Researcher: The target is a GST N-terminal domain-containing protein: MLELYHFESCPYCQKVRNKLEELDVSYVSHPSLQGSRNRERAKKLTAEVQFPLLVDTDRNVVMIESDDICKYLEEHYGKRKS

The starting nanobody, numbered sequentially along its chain, is: QVQLVESGGGLVQAGGSLRLSCAASGFTGDILGEAWYRQAPGKEREWVAAITVKNGETRYADSVKGRFTISRDNAKNTVYLQMNSLKPEDTAVYYCNVLGRETKSYGIMYWGQGTQVTVSA

Folding the sequences together gives this model.
């Protein structure tokens, strides 16, 4: 299961959302505006809370940095062309 | 090879206390934080408490706040959960979770095998 902690006005988050859409990948969206419960949940996952934050529960991965997240998504969830 | 060894579970009467331990070994990189989760039969796993290694900041689920205390012995790479004023609803398998940094942007969550806590009325 992929989970994304993000917010709508964040351009770096938009980059990751665009990649997920391009790859046709379903994920759980956690809107993480300041003061939200989801921002507090993100703090429980890592000390260095930064958005976008991706959690891949199937692989036990926690990632930040939008470019690195996009590369990870392409590598592990890229569309199969057979 | 990363290993997490949990201990300290058992059977206790309501109102009693237990101290869980999770010893972490085999990490080659930084440990960013540690947490305790629990899962009762037929329920989803839930977060209980967390501690940030760098600054020692602690956080608790509302259901355990004031009763449970998470702490860390940095020299031993061991995290503890002191559980006081235990209630039957605290009955669950308790899991240690450790976030280990692999790179600046990539971390891995490691899970222990679980330790059973049973609180009888």
């Amino acid at each position: 299961m992929l989970e994304l902690y993000h917010f709508e006005s964040c351009p770096y988050c938009q980059k990751v959302r665009n990649k997920l859409e391009e790859l046709d990948v379903s994920y759980v969206s956690h809107p993480s505006l300041q003061g939200s419960r989801n921002r507090e949940r993100a703090k429980k996952l890592t000390a260095e809370v930064q958005f976008p934050l991706l959690v891949d529960t199937d692989r036990n991965v926690v990632m930040i940095e939008s470019d690195d997240i996009c590369k990870y998504l392409e590598e592990h969830y890229g569309k199969r062309k057979s | 090879q990363v290993q997490l060894v949990e201990s300290g579970g058992g059977l206790v009467q309501a109102g009693g206390s237990l101290r869980l331990s999770c010893a972490a070994s085999g990490f080659t990189g930084d440990i960013l934080g540690e947490a305790w989760y629990r899962q009762a039969p037929g329920k989803e796993r839930e977060w209980v408490a967390a501690i940030t290694v760098k600054n020692g900041e602690t956080r608790y689920a509302d259901s355990v706040k004031g009763r449970f205390t998470i702490s860390r012995d940095n020299a031993k790479n061991t995290v503890y959960l002191q559980m006081n004023s235990l209630k039957p609803e605290d009955t669950a398998v308790y899991y240690c979770n450790v976030l280990g940094r692999e790179t600046k942007s990539y971390g891995i969550m490691y899970w222990g095998q679980g330790t059973q806590v049973t609180v009888s009325a």

Modeller: All structures and effects on binding here are computational predictions, not measurements.

Researcher: What does Met109Phe do in the binder's CDR3?

Modeller: Predicted affinity decreases sharply. Met109 makes a backbone hydrogen bond with target Asn60 and rests against Asn60 and Val62. With phenylalanine, no reliable binding arrangement emerges, perhaps because a rigid ring cannot fit where a flexible chain does.

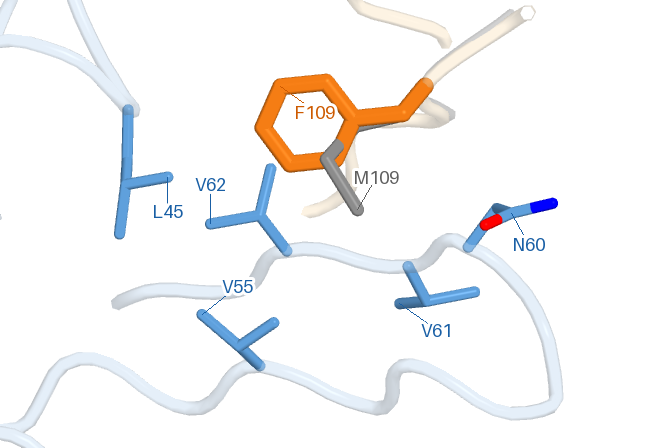
Met109Phe near target Asn60 and Val62, with the old side chain gray, the new one orange and target residues blue. Only one of the repeated predictions is pictured each time, with dashes for its possible hydrogen bonds; the text counts only contacts that most of the models share.

Researcher: And Gly33Gln, in CDR1?

Modeller: It is expected to enhance affinity and becomes the baseline. Glycine has no consistent contact, whereas glutamine hydrogen-bonds to the target backbone at Lys44, Leu45 and Ala47, where a helix gives way to a loop. Binder Arg59 also gains a hydrogen bond to the target's Lys43 backbone, and binder Met109 meets target Leu45.

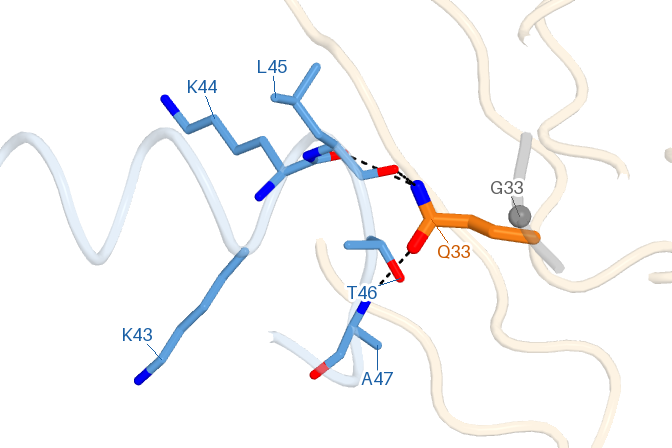
Gly33Gln with target Lys43 through Ala47.

Researcher: How does Ser105Arg fare in CDR3?

Modeller: The modelled interface deteriorates badly. Ser105 nestles against target Ile64, Glu65 and Asp68, hydrogen-bonding to Asp68 and, backbone to backbone, to Ile64. Arginine only grazes Met63, Ile64 and Asp68. Its charge suits this acidic patch, but it is probably too long.

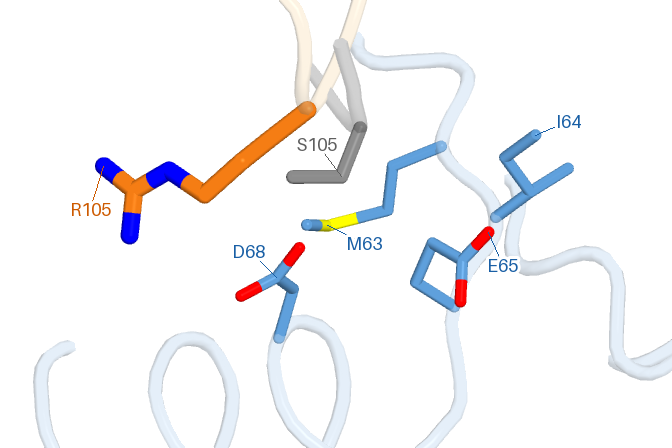
Ser105Arg with target Met63, Ile64, Glu65 and Asp68.

Researcher: What about Leu99Gln, also in CDR3?

Modeller: This is predicted to destabilize the complex severely. Leu99 lies against target Thr46 and Val62, and glutamine leaves the binder without a convincing placement. A polar amide is probably a poor partner for that largely nonpolar surface.

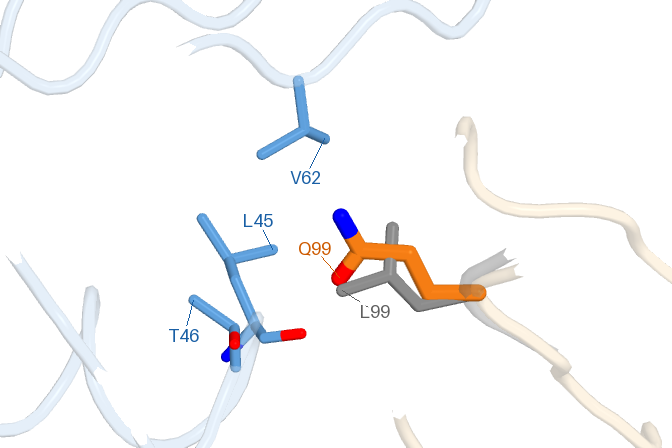
Leu99Gln laid onto the earlier design's pose, with target Leu45, Thr46 and Val62.

Researcher: Does Gly107Asn, in the same loop, change anything?

Modeller: It is expected to hurt considerably. The backbone hydrogen bond from position 107 to target Val62 survives, but binder Ser105 loses its backbone bond to Ile64 and its packing against Ile64 and Glu65. Asparagine seems to unsettle the neighbouring stretch of CDR3.

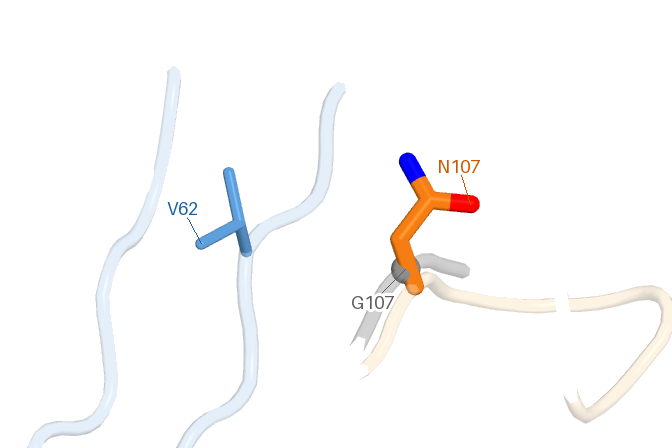
Gly107Asn with target Val62.

Researcher: What happens with Ser105Leu?

Modeller: Predicted affinity falls steeply. Leucine lies against target Asp68 but loses serine's hydrogen bonds and its contacts with Ile64 and Glu65. A bulky nonpolar group cannot replace the hydroxyl and may push the backbone away.

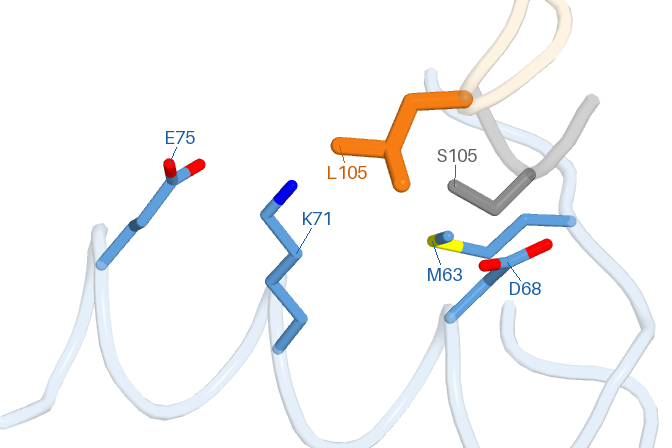
Ser105Leu with the old binder laid onto the new pose, showing target Met63, Asp68, Lys71 and Glu75.

Researcher: And Tyr106Met, next door?

Modeller: The modelled interface improves, so this mutation joins Gln33 in the baseline. Methionine covers the same hydrophobic patch as tyrosine, made of target Val61, Met63 and Tyr72, and binder Ile108 now settles against Val61. The flexible chain may fit the patch more comfortably than the ring.

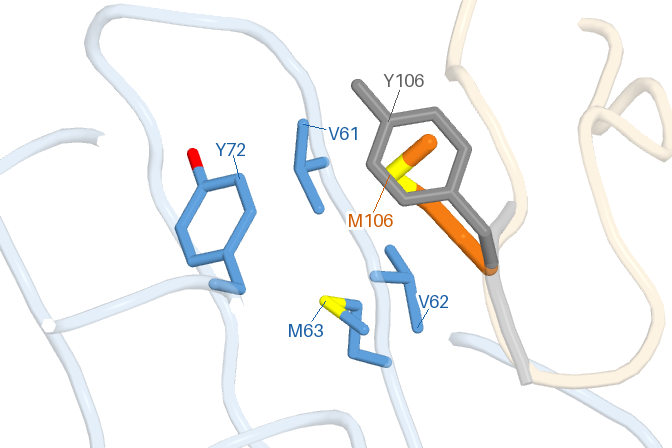
Tyr106Met with target Val61, Val62, Met63 and Tyr72.

Researcher: What does the round with Ser105Asp show?

Modeller: It is expected to reduce affinity. Aspartate keeps the backbone bond to target Ile64 and the packing against Ile64 and Glu65, but loses the hydrogen bond to Asp68. It also puts negative charge beside Glu65 and Asp68, which probably repel it.

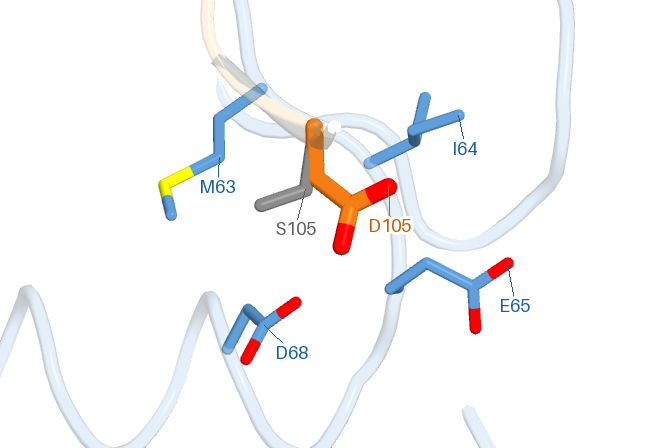
Ser105Asp with target Met63, Ile64, Glu65 and Asp68.

Researcher: How about Met106Asn?

Modeller: The complex is predicted to be strongly destabilized. Asparagine keeps contact with target Met63 but gives up Val61 and Tyr72. It appears too short and polar to cover the patch as methionine and tyrosine do.

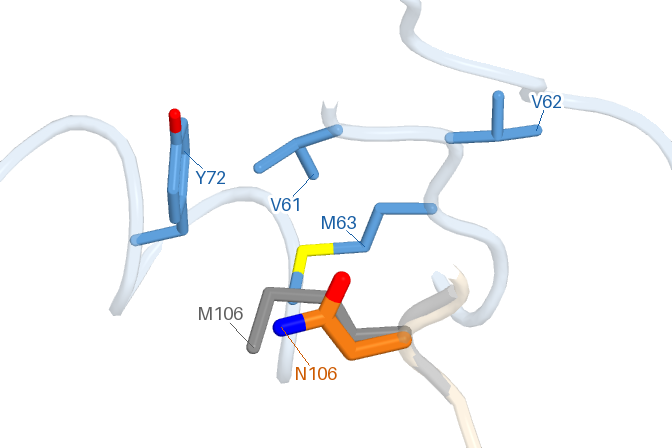
Met106Asn with target Val61, Val62, Met63 and Tyr72.

Researcher: Back in CDR1, what does Gln33Leu do?

Modeller: Predicted affinity is about unchanged, and the baseline keeps glutamine. Leucine trades the hydrogen bonds to the target's Lys44, Leu45 and Ala47 backbone for packing against Thr46. Either way of engaging this spot seems to serve, so the advantage over glycine may come from reaching the target at all.

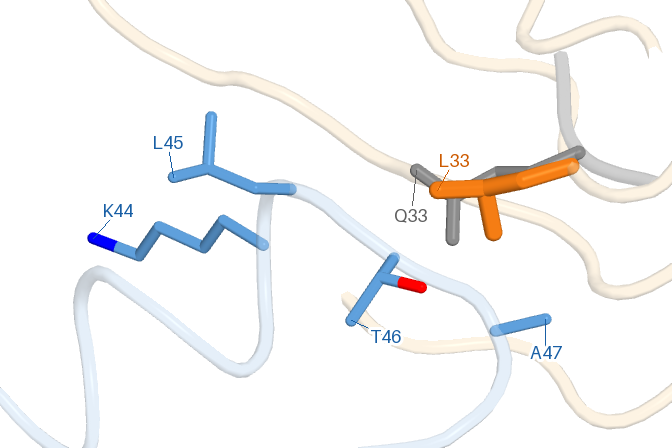
Gln33Leu with target Lys44, Leu45, Thr46 and Ala47.

Researcher: And Leu99Ile?

Modeller: The modelled interface holds roughly steady, so leucine stays. Isoleucine keeps target Thr46 but loses Val62. Binder Leu32 now meets target Glu48, binder Gln33 meets Thr46, and framework Trp47 replaces Gln33 in hydrogen-bonding to the target's Lys44 backbone. A nonpolar chain of the same size seems to be accommodated.

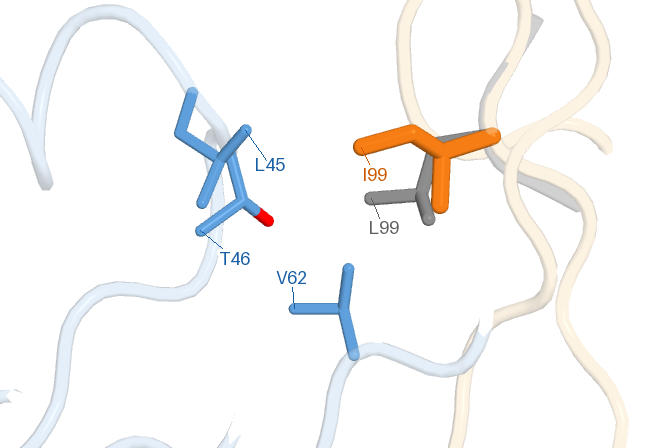
Leu99Ile with target Leu45, Thr46 and Val62.

Researcher: What of Leu99Pro?

Modeller: It is expected to hurt greatly. Leucine's contacts with target Thr46 and Val62 give way to a complex with no dependable geometry. Proline has less reach and constrains the backbone, which may distort the base of CDR3.

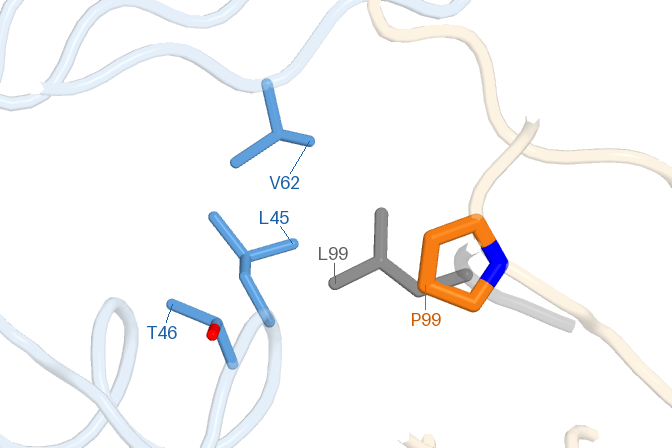
Leu99Pro laid onto the earlier design's pose, with target Leu45, Thr46 and Val62.

Researcher: How does Gly107Leu turn out?

Modeller: Predicted affinity increases, and the baseline now carries Gln33, Met106 and Leu107. The backbone bond to target Val62 persists. Binder Leu32 gains contact with target Glu48, binder Gln33 with Thr46, and Trp47 takes over Gln33's bond to the target's Lys44 backbone. Binder Leu99 loses Val62, and Ile108 loses its packing against Val61.

Leucine itself adds no contact, and Leu99Ile brings similar shifts without benefit, so contacts leave the gain unexplained. Leucine may favor an extended backbone more than glycine or asparagine does.

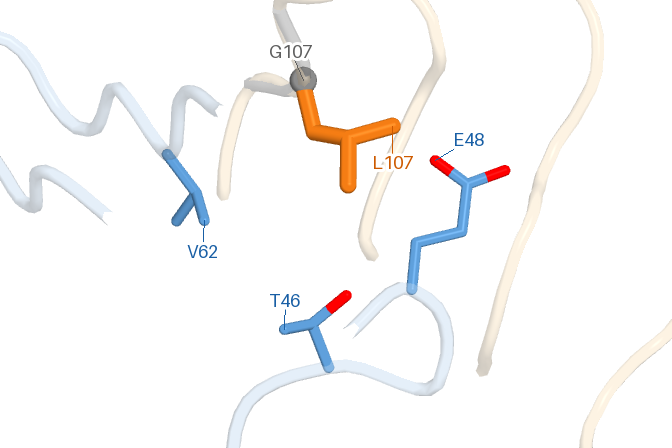
Gly107Leu with target Thr46, Glu48 and Val62.

Researcher: What about Arg101Phe, in CDR3?

Modeller: It is expected to have little effect, and arginine remains. The salt bridge with target Glu48 is replaced by a ring resting against that residue, while binder Leu32 picks up target Ala47. The charge pair appears dispensable, at least when packing takes its place.

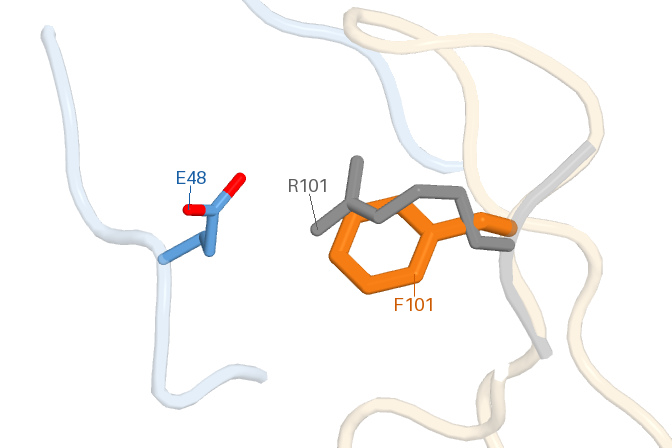
Arg101Phe with target Glu48.

Researcher: And Leu99Thr?

Modeller: The modelled interface deteriorates. Threonine loses leucine's contact with target Thr46 and merely brushes Leu45. Binder Leu32 leaves Glu48, while binder Gln33 leaves Thr46 and swaps its bond to the Ala47 backbone for one to Lys44. Threonine is probably too small and polar to fill the space.

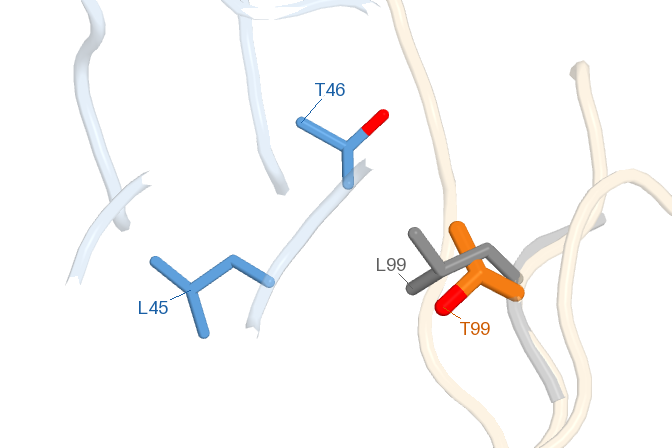
Leu99Thr with target Leu45 and Thr46.

Researcher: Does Ile108Leu, in CDR3, make a difference?

Modeller: Predicted affinity stays much the same, and the baseline retains isoleucine. Ile108 only skims target Asn60 and Val61, whereas leucine sits against Val61. That closer contact seems to count for little.

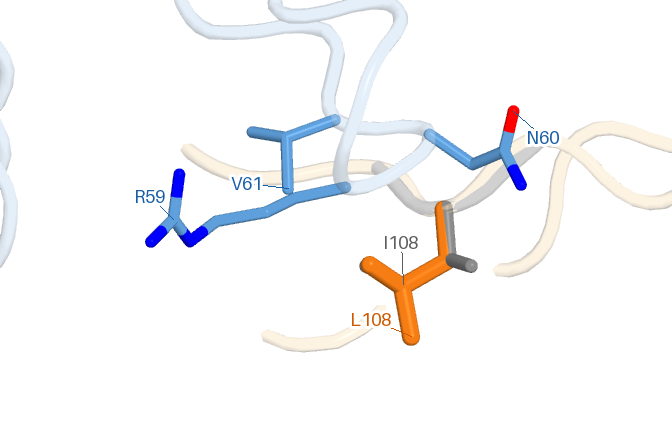
Ile108Leu with target Arg59, Asn60 and Val61.

Researcher: What does Leu99Tyr give?

Modeller: It is expected to reduce affinity drastically. Where leucine fits against target Thr46, tyrosine yields no credible docked arrangement. The ring is probably too large, given that leucine and isoleucine are tolerated.

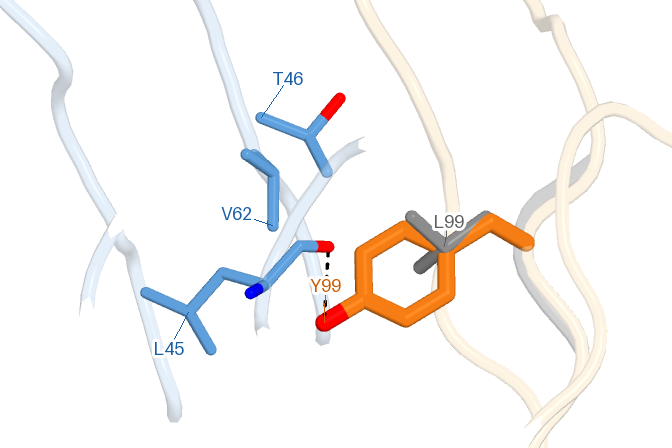
Leu99Tyr with target Leu45, Thr46 and Val62.

Researcher: How does Ser105Arg behave on the current baseline?

Modeller: Again it is predicted to destabilize the complex markedly. Arginine lies against target Asp68, but serine's hydrogen bonds are gone, and the positive charge comes close to target Lys71. Binder Leu99 regains Val62, Ile108 regains Val61, and the bond to the target's Lys44 backbone passes from Trp47 back to Gln33, apparently without compensating.

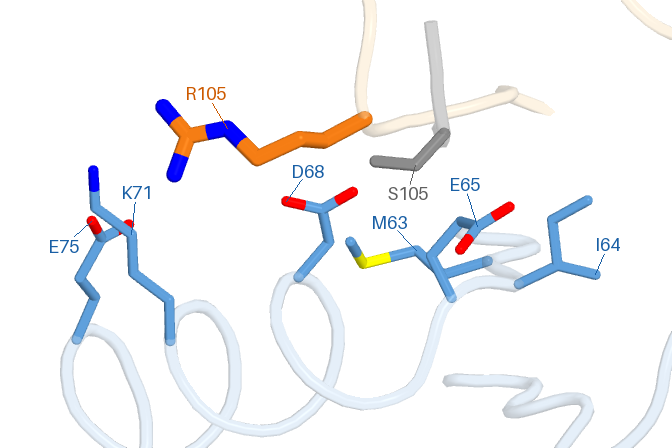
Ser105Arg with target Ile64, Glu65, Asp68 and Lys71.

Researcher: And Leu99Glu?

Modeller: Predicted affinity decreases greatly. The binder adopts a different pose, in which position 99 leaves target Thr46, lies against Phe7 and forms a salt bridge with Arg39. The original site probably cannot accommodate the charge, and the new pairing does not make up for leaving it.

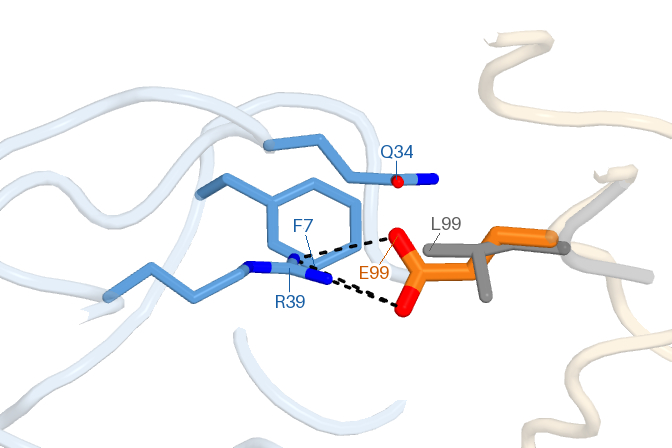
Leu99Glu with the old binder laid onto the new pose, showing target Phe7, Gln34 and Arg39.

Researcher: Which design comes out best overall?

Modeller: The one combining Gly33Gln, Tyr106Met and Gly107Leu. Its interface is confidently modelled, and its predicted affinity is far above that of the starting nanobody. Its sequence is: QVQLVESGGGLVQAGGSLRLSCAASGFTGDILQEAWYRQAPGKEREWVAAITVKNGETRYADSVKGRFTISRDNAKNTVYLQMNSLKPEDTAVYYCNVLGRETKSMLIMYWGQGTQVTVSA

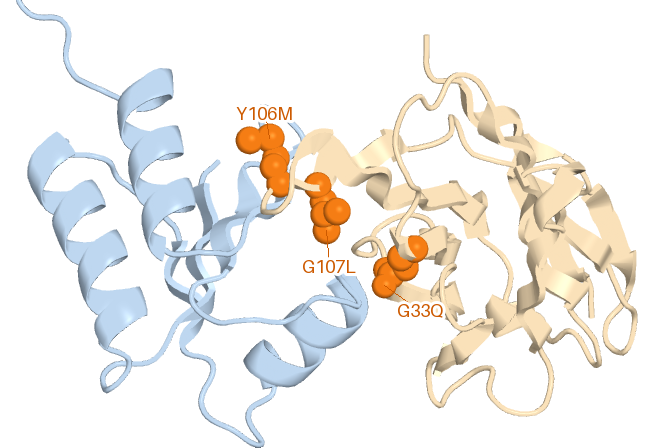
The final complex, with the target pale blue, the binder pale orange and side chains that differ from the start as orange spheres.

Researcher: What does this target want from a binder?

Modeller: The predictions favor a CDR3 that runs alongside the target's Asn60 to Ile64 stretch, with backbone hydrogen bonds from binder positions 109, 107 and 105. They favor serine at 105, small and able to bond with target Asp68, and a long nonpolar side chain at 106, preferably methionine, over target Val61, Met63 and Tyr72. Leucine is preferred at 107 and methionine at 109.

Around target Thr46, they favor leucine or isoleucine at binder position 99 and a side chain that reaches the target from 33, either glutamine or leucine. Positions 101 and 108 each tolerate the alternative tried.

The choices predicted to hurt are bulk or charge at 105, asparagine at 106 or 107, phenylalanine at 109, and polar, charged, aromatic or proline residues at 99.